Single changes in a minibinder against a phage head-tail joining protein

The target was a phage head-tail joining protein from Hyphomicrobiales, or possibly one domain of it.

Target sequence: MRAGKLRDTVIFRRNTPVPDGRGGAEDKWGDLFETCCELQMSKGRERVAAGTISAPASGVLHVRYCSQAASLSEKDIAVIDSEIYNIRSIIDPDRRKRRLELVVERGVAV

Starting binder, 77 residues: GPRSPSIIAQARETVQNFEALAREVERRRLTPRSRALIREGRRLAQRYYNQMQDAAPYEQAFETYDRLFDVIDRLRA

The site took in a strand at target E34, T35 and C36, a neighboring patch at C66 and S67, a loop near the N-terminus, and a basic region formed by R64, R96, K97 and R98. Binder helix 1 lay against the strand and the patch, while helix 3 faced the loop and the basic residues. Every structure and binding outcome here came from computation, and none was measured. Each mutant was made from the best design so far, called the parent, and compared with it.

1. S6→K changed a helix 1 serine that rested against target E34. In this mutant, predicted target binding was greatly diminished. The binder could not be placed reliably, so the lysine's contacts were unknown. A long side chain may have crowded the strand, despite the opposite charge nearby. The parent was kept.

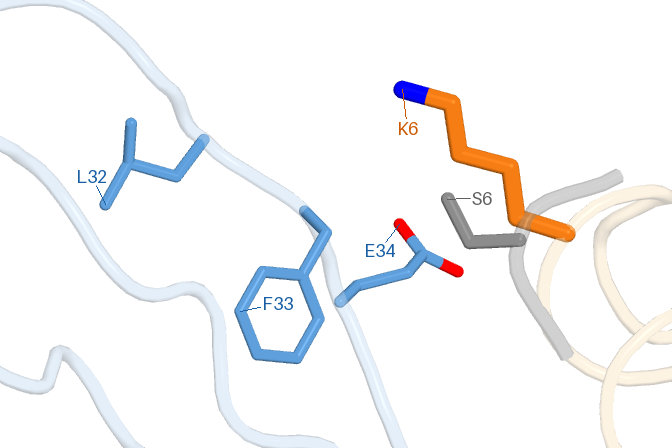
S6→K near target L32, F33 and E34, with the old side chain gray, the new one orange and target residues blue. Here and below, any dashes link polar atoms that lie close in one sampled model; the text goes by what most predictions agree on, which may be fewer bonds.

2. F69→M replaced a helix 3 ring that lay against target K97 and R98. For this variant, the computed strength of binding persisted. Methionine touched only R98, while binder D66 moved its salt bridge from target R98 to R2 and binder Y48 gained a hydrogen bond to target R64. Gains and losses seemingly balanced, and the change was not kept.

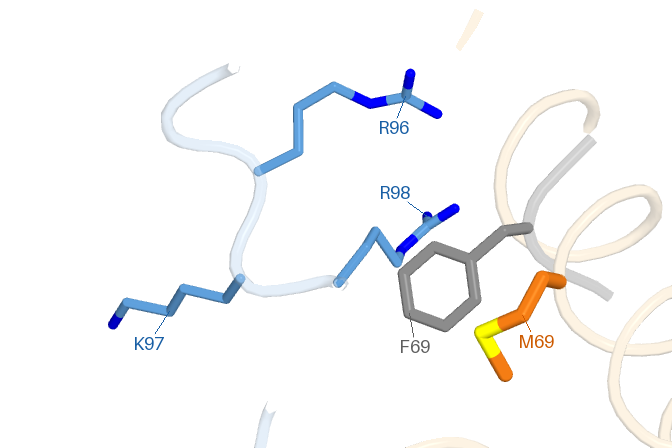
F69→M beside target R96, K97 and R98.

3. E59→Q removed the charge from a helix 3 residue touching target G4. If this change were made, binding would probably be about the same, according to the model. Glutamine had no lasting target contact, which suggested that the touch on G4 contributed little. E59 stayed.

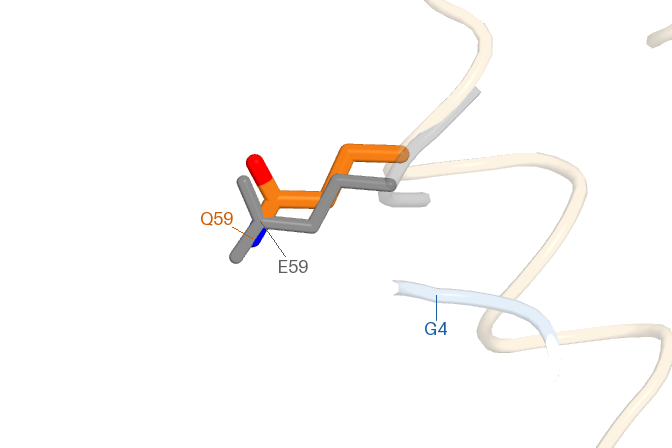
E59→Q beside target G4.

4. F69→W enlarged the ring lying against target K97 and R98. With it, the binder was predicted to hold the target more firmly. Tryptophan kept both contacts, and its broader face may have covered more of those long basic side chains, which pair well with aromatic rings. Elsewhere, binder S6 reached target F33 and binder Y48 bonded to target R64, although binder Y65 lost its hydrogen bond to the target R98 backbone. This mutant became the parent.

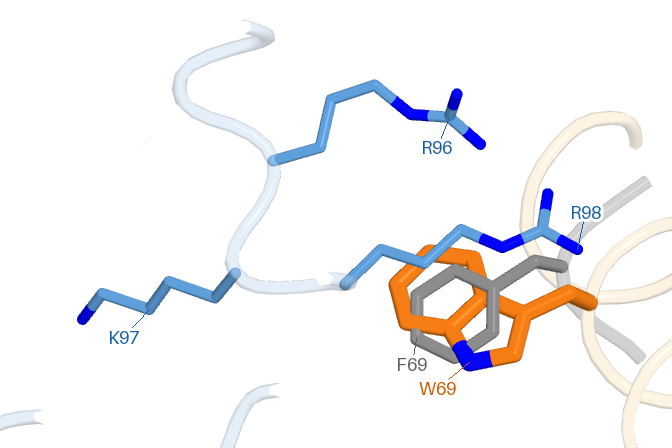
F69→W beside target R96, K97 and R98.

5. E13→V changed a helix 1 glutamate that sat against target C66 and S67 and hydrogen-bonded to both the backbone and side chain of S67. After the change, the binder was expected to bind far more loosely. No dependable pose emerged. Valine's side chain could form neither hydrogen bond, a likely reason for the loss, and E13 stayed.

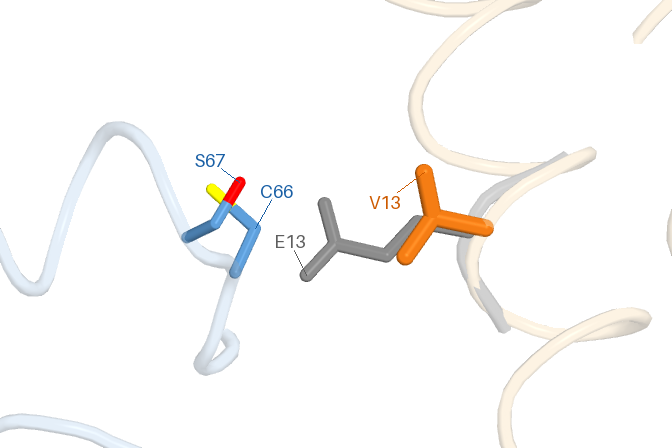
E13→V, laid onto the parent's pose, with target C66 and S67.

6. E13→M put an unbranched side chain of similar length in place of the same S67-bonding glutamate. Set against the parent, this variant was a much weaker binder in the model, with no trustworthy placement. Length apparently could not stand in for the carboxylate, and the change was dropped.

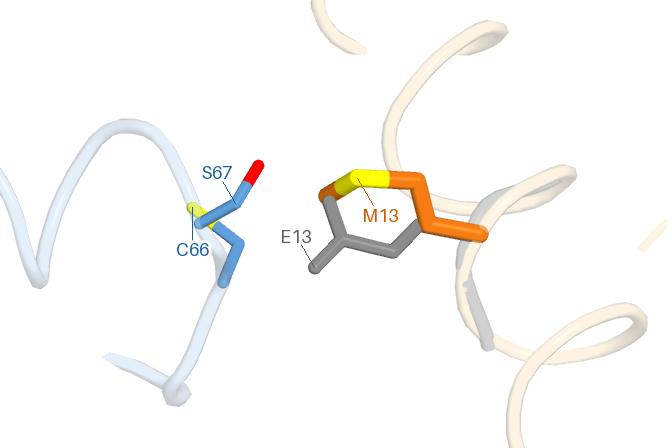
E13→M, laid onto the parent's pose, with target C66 and S67.

7. W69→D exchanged the ring on target K97 and R98 for a short acid. In this mutant, computed target binding was diminished. Aspartate made a salt bridge and a backbone hydrogen bond with target R98 but left K97. That arginine also gained a salt bridge with binder D73 and lost the one with binder D66. The added charge seemed mainly to reshuffle ion pairs without making up for the lost aromatic surface. W69 stayed.

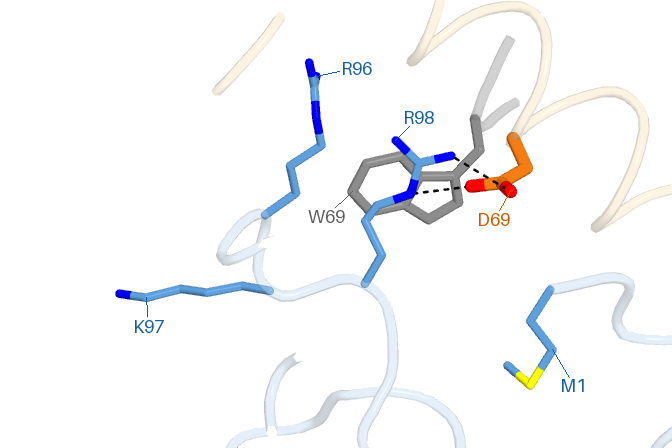
W69→D with target M1, R96, K97 and R98.

8. Q10→L changed a helix 1 glutamine that hydrogen-bonded to the target E34 backbone and T35, and touched target C66. For this variant, the predicted strength of binding shrank sharply. The modelled complex was too uncertain to read. Leucine offered similar bulk without an amide, so the missing bonds to the strand were the probable cause. Q10 stayed.

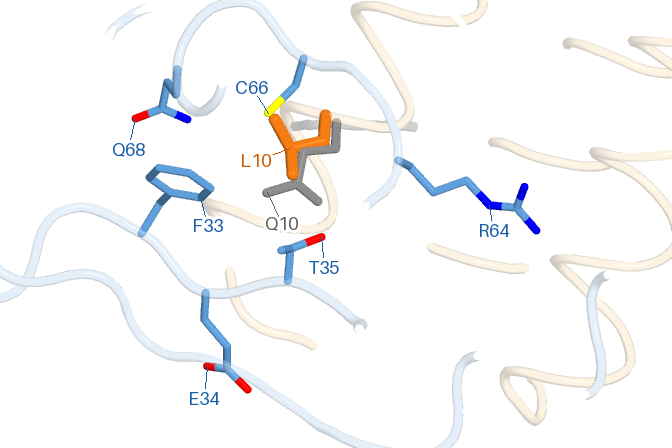
Q10→L among target residues including E34, T35 and C66.

9. W69→L put a branched aliphatic side chain where the ring met target K97 and R98. If this change were made, binding would probably be severely compromised, by the model's estimate. No reliable pose was found. Since methionine had matched phenylalanine here, hydrophobicity alone did not explain the result, and leucine may have lacked the necessary reach or shape. Why it fell further than aspartate was unclear. The parent stood.

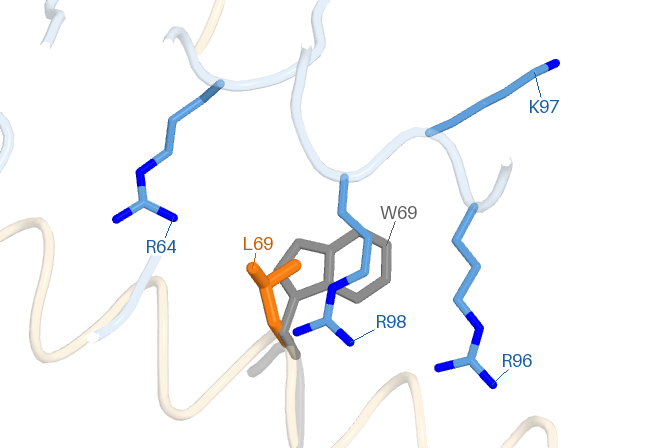
W69→L with target R64, R96, K97 and R98.

10. E13→D shortened the acid bonded to target S67 by one carbon. With it, the binder was computed to hold the target far less firmly, and its position became uncertain. Together with valine and methionine, aspartate suggested that this position needed both a carboxylate and enough length to deliver it to S67. E13 was retained.

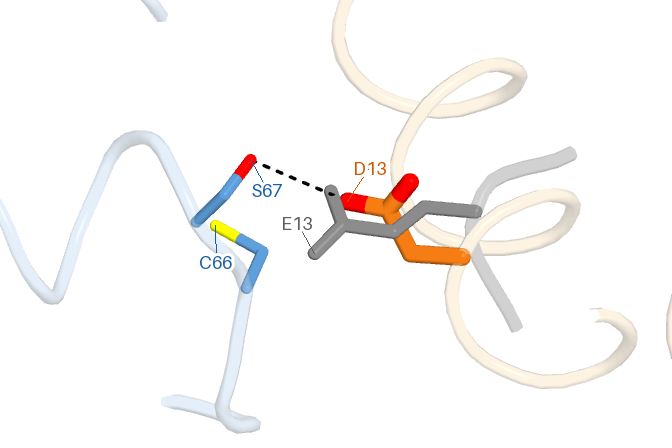
E13→D beside target C66 and S67.

11. S4→E changed a serine in the loop before helix 1 that only grazed target E34. After the change, the binder was predicted to bind much more loosely. Glutamate made no stable target contact, while binder W69 reached target R96 and binder Y65 regained its bond to the target R98 backbone. These contacts did not explain the loss, although repulsion from target E34 was possible. S4 stayed.

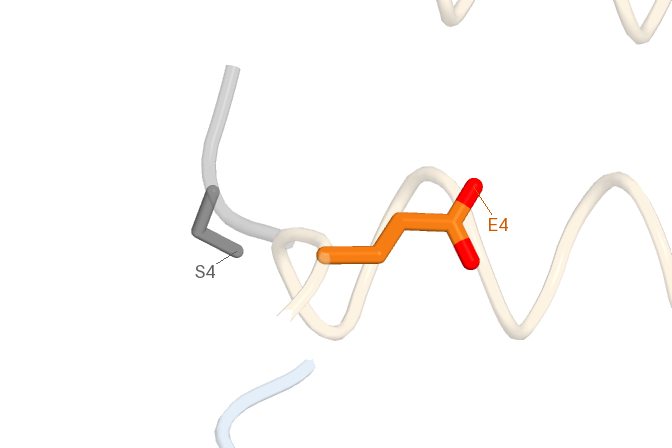
S4→E, with the parent laid onto the new pose and no target residue near enough to draw.

12. Q10→W put a large ring in place of the amide bonded to target E34 and T35. Set against the parent, this variant was a far weaker predicted binder and could not be placed with confidence. As with leucine, the amide's hydrogen bonds were probably missed, and bulk may have added to the problem. The change was discarded.

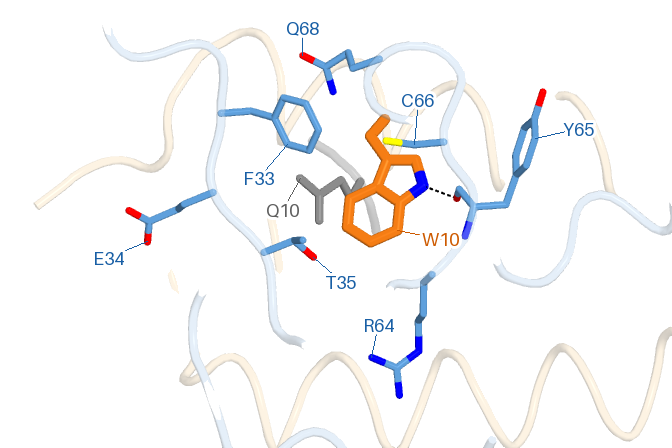
Q10→W among target residues including E34, T35, R64 and C66.

13. I7→T made a helix 1 residue nestled against target E34 and T35 smaller and more polar. In this mutant, modelled target binding was greatly diminished. Threonine only brushed E34. Binder Q10 lost both hydrogen bonds to the strand and met target R64 and the target Y65 backbone instead, while binder S6 came off E34. Isoleucine therefore appeared to seat helix 1 so that its neighbors could reach the strand, and it stayed.

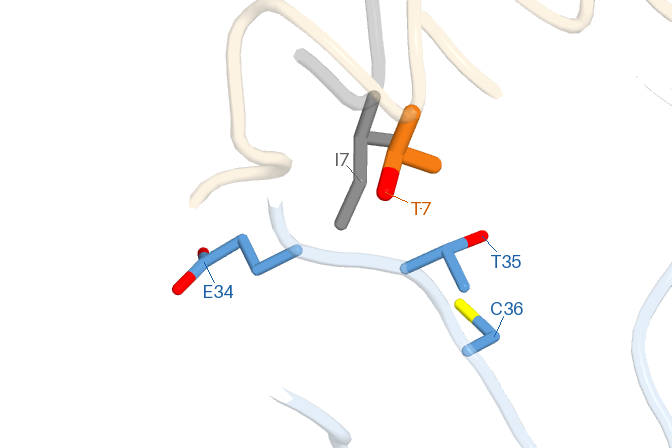
I7→T beside target E34, T35 and C36.

14. F62→Q replaced a helix 3 ring touching target A3, G4, C36 and R64. For this variant, the predicted strength of binding grew. Glutamine hydrogen-bonded to R64, and the pose shifted. Binder Y48 settled against R64 and binder E59 formed a salt bridge with target R7, while binder Y65 and D66 gave up contacts at target R2 and A3. The new polar pairings probably outweighed those losses, though the glutamine's bond could not be separated from the shift. This mutant, carrying W69 and Q62, became the parent.

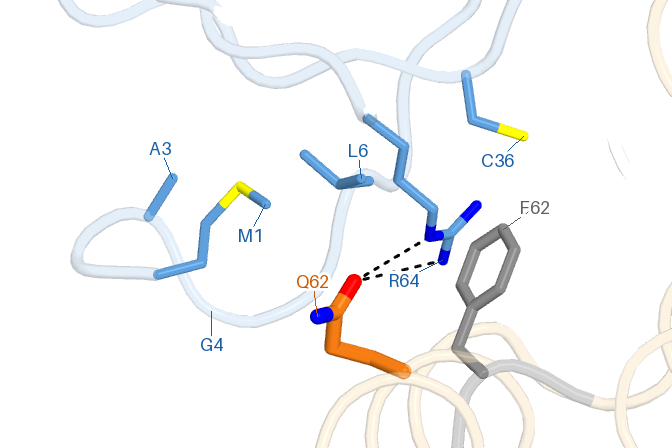
F62→Q among target residues including A3, G4, C36 and R64.

15. P5→A changed a proline at the start of helix 1 that had no regular contact with the target. If this change were made, binding would be expected to remain essentially untouched. Alanine also stayed clear of the target, and the helix presumably tolerated either residue. P5 stayed.

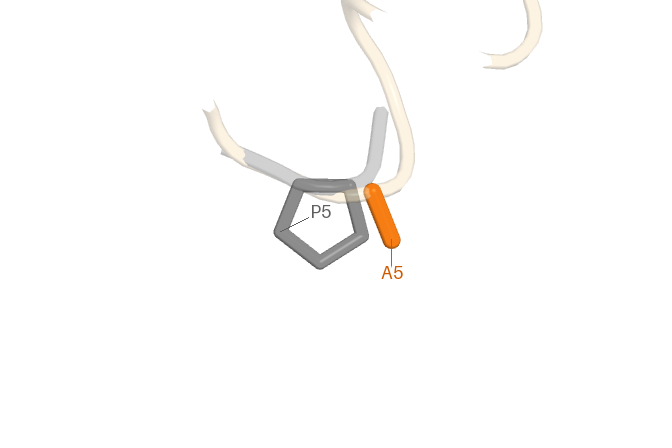
P5→A, with no target residue near enough to draw.

16. S34→N changed a helix 2 serine outside the interface. With it, the modelled binder held the target about as firmly. Asparagine found no target partner either, which likely explained the neutral result. The parent was kept.

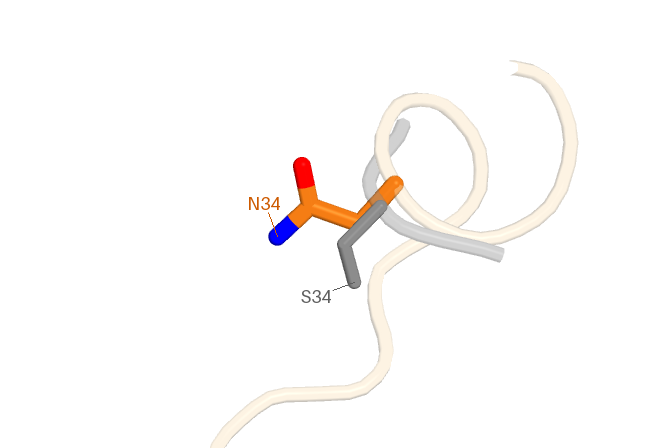
Binder S34→N, with no target residue within drawing range.

17. Y58→A removed a helix 3 ring that leaned on target R7 in the parent's pose. After the change, the binder was predicted to bind tighter. Alanine still touched R7, and no other contacts changed, so the contacts did not account for the gain. Relief of crowding against the target loop was one possibility. A58 joined Q62 and W69 in the new parent.

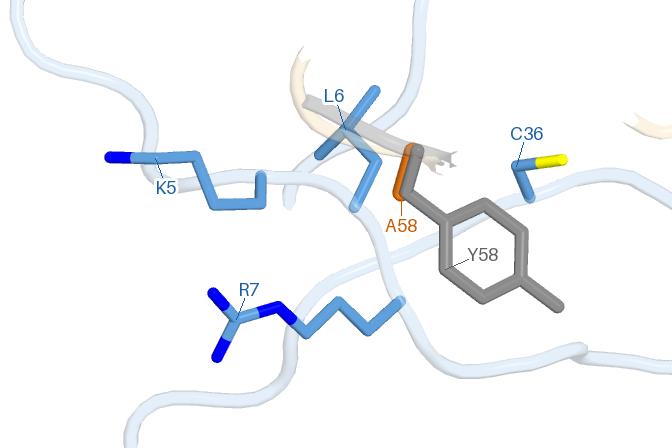
Y58→A with target K5, L6, R7 and C36.

18. M52→F changed a helix 2 methionine that just skimmed target C36 and R64. Set against the parent, this variant was a roughly equivalent binder in the computation. The ring also only skimmed them. Binder S4 gained a hydrogen bond to target E34 and binder Y48 lost its packing against target R64, perhaps an even trade. M52 stayed.

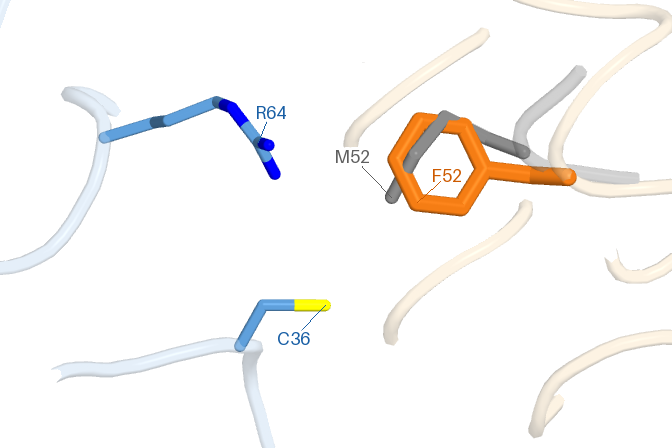
M52→F beside target C36 and R64.

19. E59→D shortened the helix 3 acid that now touched target K5 and formed a salt bridge with target R7. In this mutant, predicted target binding was about preserved. Aspartate held neither contact, which suggested that the salt bridge was dispensable and probably not the main source of the gain from F62→Q. The parent was kept.

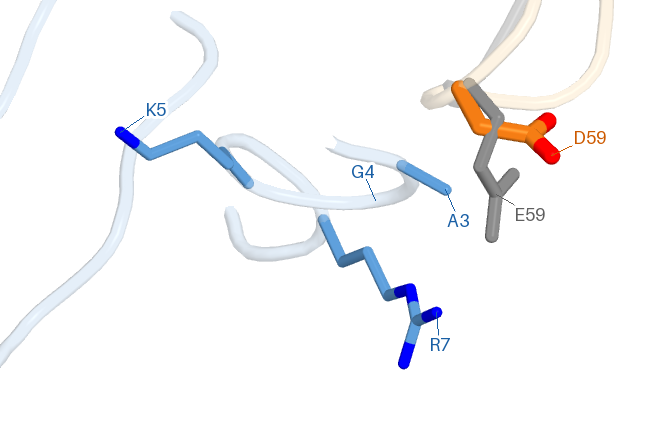
E59→D with target A3, G4, K5 and R7.

The best design overall was Y58→A/F62→Q/F69→W. It was predicted to bind far better than the starting binder, and its interface was modelled with confidence.

Final sequence: GPRSPSIIAQARETVQNFEALAREVERRRLTPRSRALIREGRRLAQRYYNQMQDAAPAEQAQETYDRLWDVIDRLRA

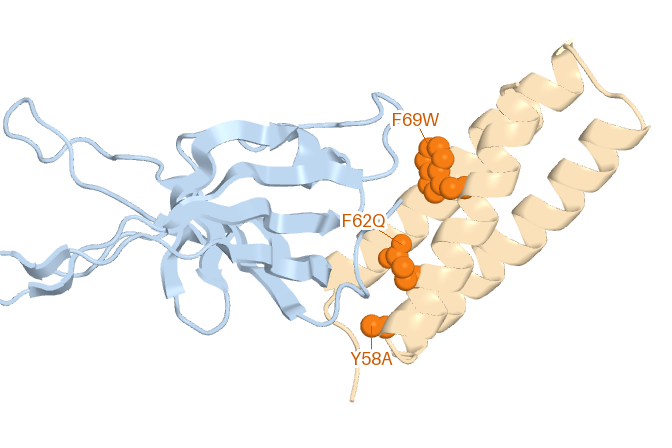
The final complex, with the target pale blue, the binder pale orange and the side chains that differ from the start as orange spheres.

On binder helix 1, the predictions favored a precise fit: a small serine at 6, isoleucine at 7 against the target strand, glutamine at 10 bonding to target E34 and T35, and a full-length glutamate at 13 reaching target S67. They strongly disfavored lysine at 6, threonine at 7, hydrophobic replacements at 10 or 13, a shorter acid at 13, and glutamate at nearby position 4.

On helix 3, they favored alanine over tyrosine at 58 beside target R7, glutamine at 62 to bond with target R64, and a broad tryptophan ring at 69 across target R96, K97 and R98, where aspartate and especially leucine were best avoided. Binder Y48 and Y65 also met target R64, and binder D66 and D73 paired with target R98 and R96, though these four were never varied. The changes tried at binder positions 5, 34, 52 and 59 made little predicted difference.